How does a binder grip a surface that is greasy in one place and charged right next door? This site set exposed aromatic rings beside a loop carrying acidic side chains, with a lysine close by and a helix along one edge. The target was a thiol-disulfide isomerase from Bacteroidota, and the binder was a nanobody. Every structure here, and every gain, loss or tie, was a computed estimate rather than a measurement.

The target sequence: MKLLSIFFLSFFLSGNTWVLDINQAESVAKENHKYILINFSGSDWCGPCIRTHKEIFEKEAFENYADKNLVLVRADFPRLKKNQLPTEQLKKNNELAVKYNPEGDFPLTVLTDEDGKVIKEWKGFPNCSSEDFVKQVTDAIR

The starting nanobody: DVQLQESGGGLVQAGGSLRLSCAASGSVDSLNAIGWWRQAPGKEREFVARILGGDLKALADSVKGRFTISIDSAENTLALQMNRLKPEDTAVYYCFASSRGRYWGQGTQVTVSS

This is the structural model for those sequences.
Amino acid sequence: MKLLSIFFLSFFLSGNTWVLDINQAESVAKENHKYILINFSGSDWCGPCIRTHKEIFEKEAFENYADKNLVLVRADFPRLKKNQLPTEQLKKNNELAVKYNPEGDFPLTVLTDEDGKVIKEWKGFPNCSSEDFVKQVTDAIR
Amino acid sequence: DVQLQESGGGLVQAGGSLRLSCAASGSVDSLNAIGWWRQAPGKEREFVARILGGDLKALADSVKGRFTISIDSAENTLALQMNRLKPEDTAVYYCFASSRGRYWGQGTQVTVSS
């Protein structure tokens, strides 16, 4: 076993994987009996979106829960030219927003079952700790 | 708060056209979203069209190819151009905006006679 493989693995343990394709996310969720969490974000203009990631999604409480229980979907809508997404990805994000975020809330976080049926939504910054957010998710699933 | 005022509704024969306008009290370009919903008698309000982040347009399948949504930045207005109107397009049309909250206009009646 090469030491290089261990080094790369520890680098990738610093956060959850966010899927960019809802069809992939639904397939993974069905295979593993997980729920889906979809986040609509404006990564380079939306202050409350940035705050949600820093205070909720990047905290250990959420990361540990999500690793075991959720498939995470990111739908980002950057505005700066240097941050432009590939056209195909922006089209996917826009189509997802027509379904789950037609009113254009930023941030919007949507919890669905493995078939994409909405269980709960959080409009704006959830205004709670990461631990409390996880509790709201677990309560909504029960 | 964003104040929204619709105009341009009225009575038109099937196959005709109407142009709706929505005036906003704040800069339209700075909104998260601005668009149109409609409510037919006895039905729930339904999505028609919106512009997200100033330039990403989406339209409901029922109006694609017939309706066009646009922003006039100089006039600070949202427009909905409605062509080839059908009786099933009859509804009250509401302008909406999203920013730190959701904001709705009072609505404008569109009636399409057969």

Numbering ran straight along each chain, with no antibody scheme. In the starting model, the binder's N32, L52 and L56 covered a hydrophobic patch formed by the target's W45, F77, F106 and L90. The binder's R50 and the backbone of K57 hydrogen-bonded to the target's helical N94. Its W37, F96, S98 and R102 met the target loop running from P102 to D105. Each design was compared with the parent, meaning the best sequence up to that point, and every mutation was in the binder.

When G101S was made, predicted binding stayed about where it was. This CDR3 position had no lasting contact with the target as either glycine or serine, so the added hydroxyl apparently had little to do. The starting sequence remained the parent.

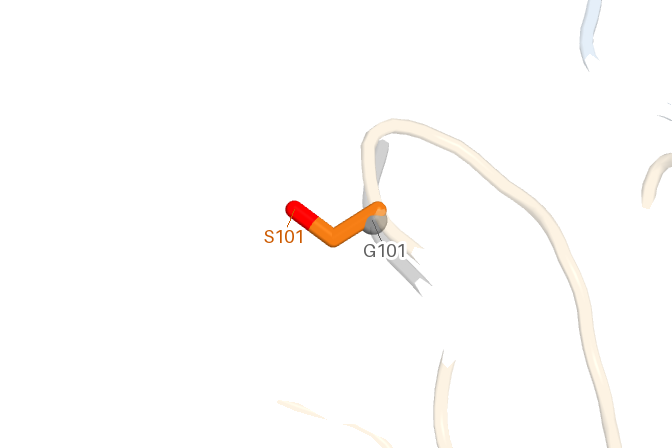
G101S, with no target residue near enough to draw; close-ups show old side chains in gray, new ones in orange and target residues in blue. Each close-up shows one of several predicted models, with close polar atoms joined by dashes; the discussion ignores those that don't recur across predictions.

It seemed that D55S+R102K left predicted affinity much higher. Position 55, in CDR2, stayed clear of the target before and after. In CDR3, lysine kept arginine's salt bridges to the target's E103 and D105, but no longer packed against the target's K123, although that positive charge was still close. Less crowding between like charges may have helped, as might removing the aspartate; this pair alone could not say which. Both mutations went into the parent.

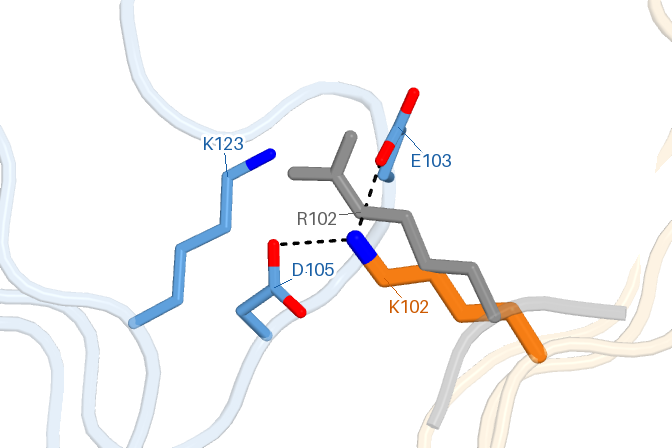
R102K beside the target's E103, D105 and K123.

For A33V+S98Y, the computed call was far worse. In CDR1, A33 had only grazed the target's G104, whereas valine packed against G104 and F106. In CDR3, tyrosine traded serine's hydrogen bonds to the backbone of the target's E103 and G104 for one to the backbone of F106, and leaned on W45 and F106. The binder's S30 backbone also reached the target's R79. The added bulk may have pushed the binder out of a better fit, and the pair was dropped.

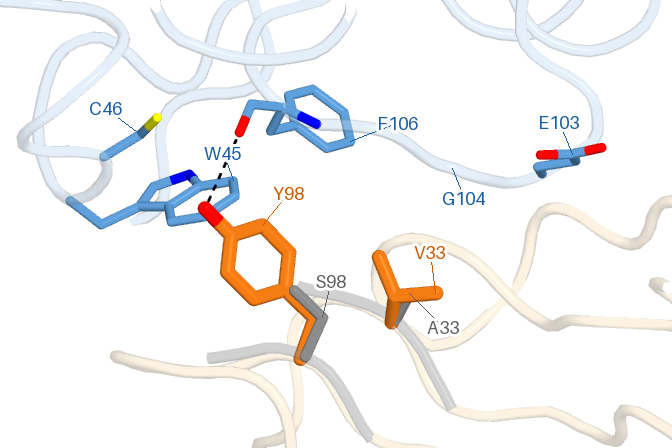
A33V+S98Y near the target's W45, E103, G104 and F106, with the old binder laid onto the new pose.

The R50K+A58L variant was predicted to engage the target much less strongly than the parent did. In the parent's CDR2, R50 hydrogen-bonded to the target's N94, and A58 brushed N94 and V98. The variant could not be placed reliably, so there were no new contacts to read. Lysine might have fallen short of arginine's hydrogen bond, or leucine might have crowded the helix. Neither was kept.

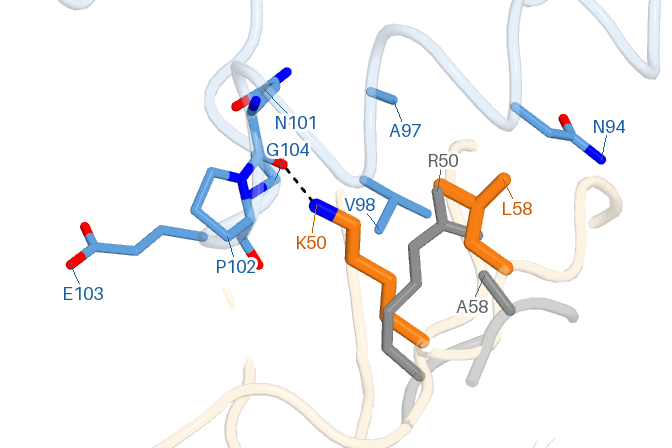
R50K+A58L with the target's N94, A97, V98 and the neighboring loop.

With N32E, modelled binding went down sharply, again without a trustworthy pose. The CDR1 asparagine had rested on the target's W45 and F106. A carboxylate is costly to strip of water, and aromatic faces offer it little in return, which plausibly explained the loss. The parent kept N32.

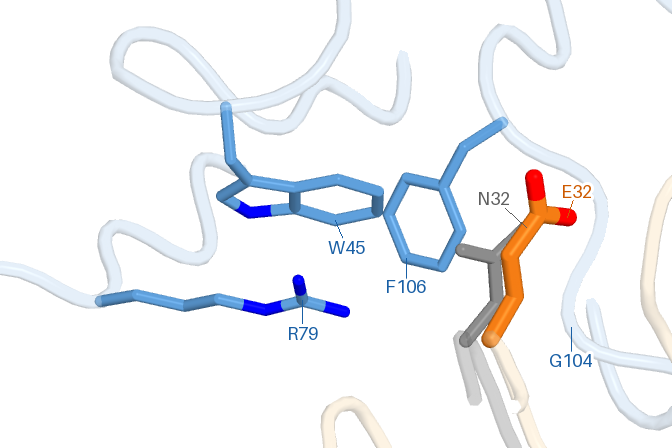
N32E near the target's W45, R79, G104 and F106.

G53L appeared to leave predicted affinity far higher. This CDR2 glycine had scarcely reached the target's R79, but leucine packed against W45, F77 and F106. Some contacts were given up: the binder's N32 left W45, L56 left N94, and S98 lost its hydrogen bond to the G104 backbone. Burying a hydrophobic side chain among those rings seems to have been worth much more. This design became the parent.

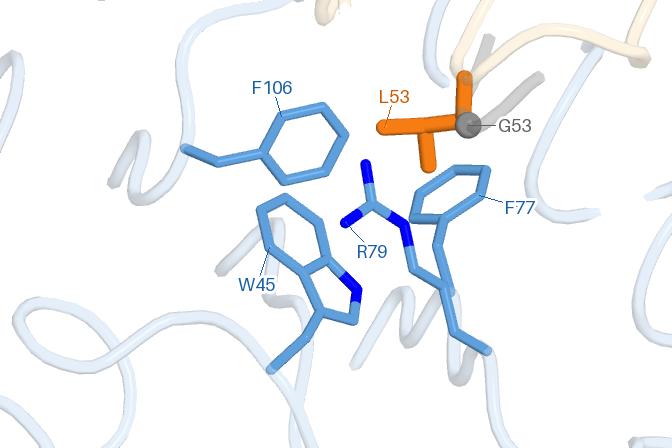
G53L with the target's W45, F77, R79 and F106.

On R50S+L56F, the predicted verdict was much worse. Serine lost the hydrogen bond to the target's N94 and only skimmed P102, while phenylalanine lay on F77 and L90 just as leucine had. The binder's framework F47 shifted from the target's V98 to P102, and A58 settled against V98. The missing hydrogen bond was a natural suspect, but the larger ring could also have been responsible. The parent was unchanged.

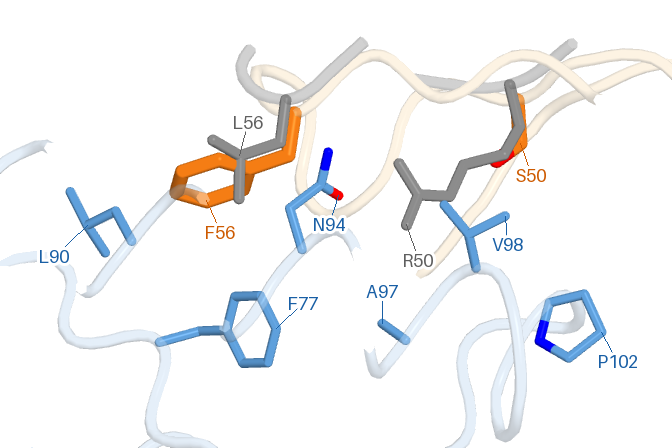
R50S+L56F with the target's F77, L90, N94 and P102.

The K102R variant engaged the target far more weakly than the parent in the prediction. This mutation undid half of the earlier pair on its own. Arginine kept the salt bridges to the target's E103 and D105, and the binder's S98 even regained its bond to the G104 backbone, but arginine once more pressed against the target's K123. That suggested a penalty for pushing a bulky cation against another, and that lysine had contributed to the earlier gain. K102 stayed.

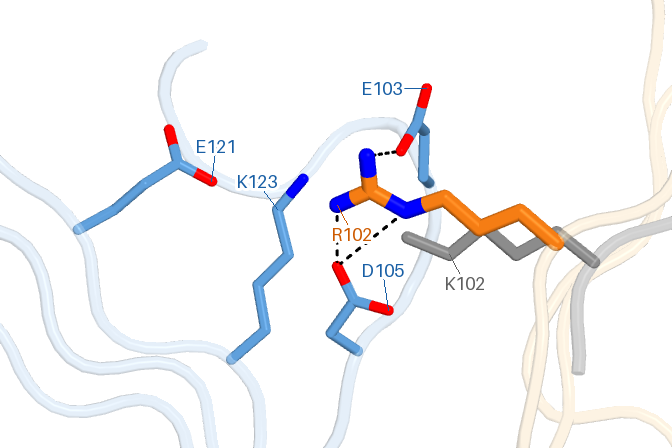
K102R among the target's E103, D105, E121 and K123.

When K102A was made, computed binding went down. Alanine escaped the nearby charge of the target's K123, but it gave up the salt bridges and was left just touching E103. Lysine's attraction to the acids apparently outweighed the repulsion, and it was retained. Notice, though, that removing the side chain cost less than enlarging it to arginine.

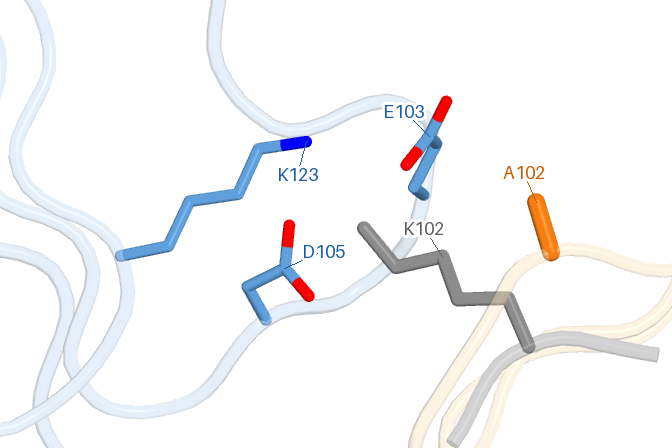
K102A facing the target's E103, D105 and K123.

L52K+F96L seemed to leave modelled affinity much lower. In the parent, CDR2's L52 sat on the target's F77 and F106, and CDR3's F96 lay against E103. The variant had no dependable binding geometry. Putting a charge into the aromatic patch could have done that, as could shrinking the side chain that supported the loop. Both mutations were discarded.

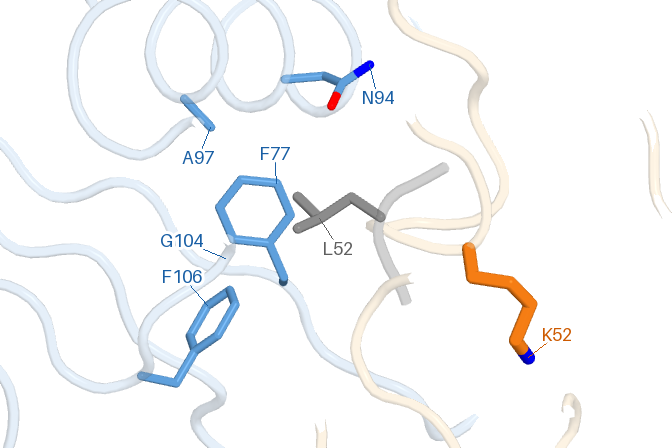
L52K near the target's F77, N94, G104 and F106.

For S98E, the computed call was far worse. Serine's hydrogen bond to the backbone of the target's E103 disappeared, and the glutamate ended up near the target's D105. Exchanging a hydrogen bond for repulsion between acids was the likely cause, and the parent kept its serine.

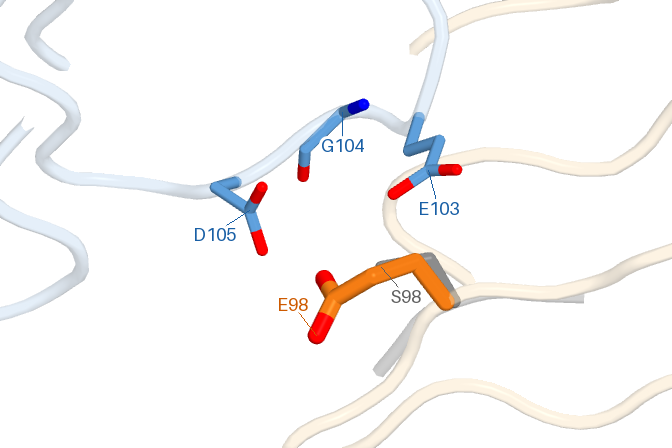
S98E beside the target's E103, G104 and D105.

The S98T variant was predicted to hold the target less strongly than the parent did. Threonine preserved the hydrogen bond to the target's E103 backbone, so the contacts did not explain the loss. Its extra methyl group may have been awkward in a tight spot, which would also fit the results with glutamate and tyrosine. Serine stayed again.

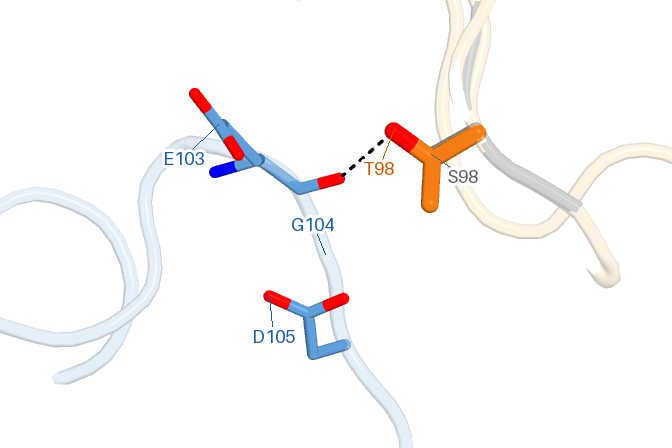
S98T beside the target's E103, G104 and D105.

With A33N+A58Y, predicted binding fell steeply. Both alanines had touched the target only lightly. Asparagine now hydrogen-bonded to the backbone of the target's P102 and packed on E103 and G104, while tyrosine lay against E95 and V98. The new contacts looked attractive, but either larger side chain may have disturbed how the rest of the binder sat. The pair was not carried forward.

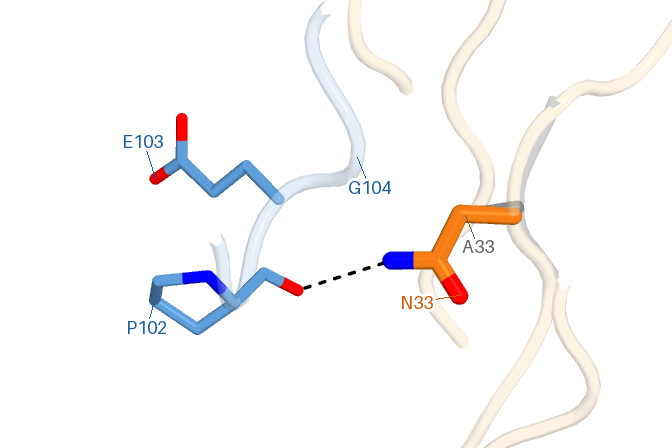
A33N near the target's P102, E103 and G104.

It seemed that V28I+K102S left computed affinity lower. Position 28, in CDR1, had no persistent target contact with either side chain. Serine at 102 offered a hydrogen bond to the target's E103 in place of the salt bridges to E103 and D105. The loss resembled that with alanine, pointing toward the missing charge, although V28I was never tested alone. The parent stood.

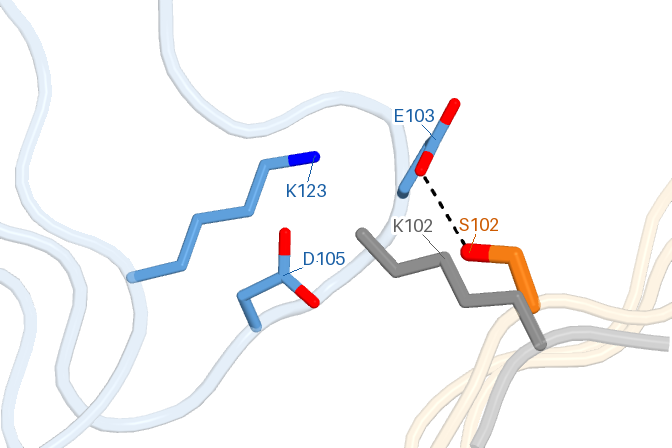
K102S facing the target's E103, D105 and K123.

For A58G, the predicted call was better. Glycine, like alanine, only brushed the target's N94 and V98. The differences lay in the binder's framework, where W37 gained packing against the target's E103 and F47 against P102. Removing a methyl group, or freeing the backbone, may have let that face settle closer, consistent with the losses in the pairs that put leucine or tyrosine here. This design became the parent.

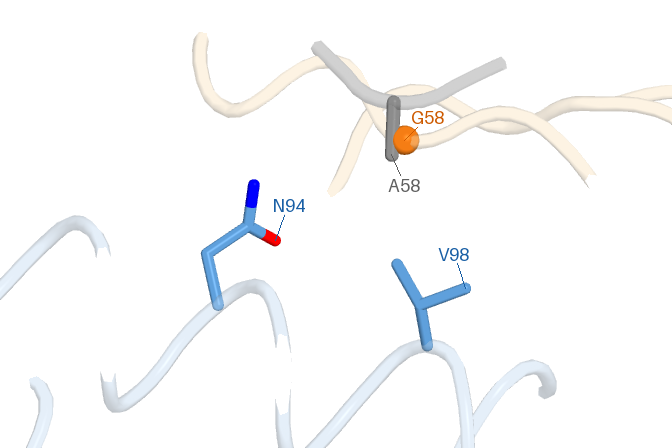
A58G next to the target's N94 and V98.

The best design overall therefore carried G53L+D55S+A58G+R102K. It was predicted to bind far better than the starting nanobody, with a confidently modelled interface.

Its sequence: DVQLQESGGGLVQAGGSLRLSCAASGSVDSLNAIGWWRQAPGKEREFVARILLGSLKGLADSVKGRFTISIDSAENTLALQMNRLKPEDTAVYYCFASSRGKYWGQGTQVTVSS

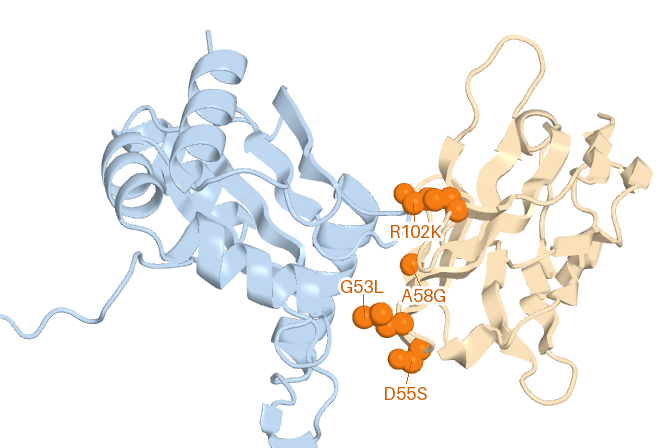
The whole final complex, with the target in pale blue, the binder in pale orange and side chains that differ from the start as orange spheres.

So what did this target want? The predictions favored hydrophobic cover for its W45, F77, F106 and L90, supplied by binder leucines at 52, 53 and 56, with the clearest evidence at 53. Beside them, they favored neutral asparagine over glutamate at binder position 32. Along the target's helix, they favored designs that kept R50 and the K57 backbone bonded to N94, although R50 was only changed in pairs. Glycine was preferred at 58, with the binder's W37, F47 and F96 lying against the target's V98, P102 and E103.

At the target's acidic loop, the predictions favored a small hydroxyl, serine, at binder position 98, and lysine at 102 to reach E103 and D105 without crowding K123. They disfavored acids at 32 or 98 and arginine or a short neutral residue at 102. With less certainty, because those mutations came in pairs, they also disfavored a charge at 52 and extra bulk at 33 or 58, even where that bulk made new contacts.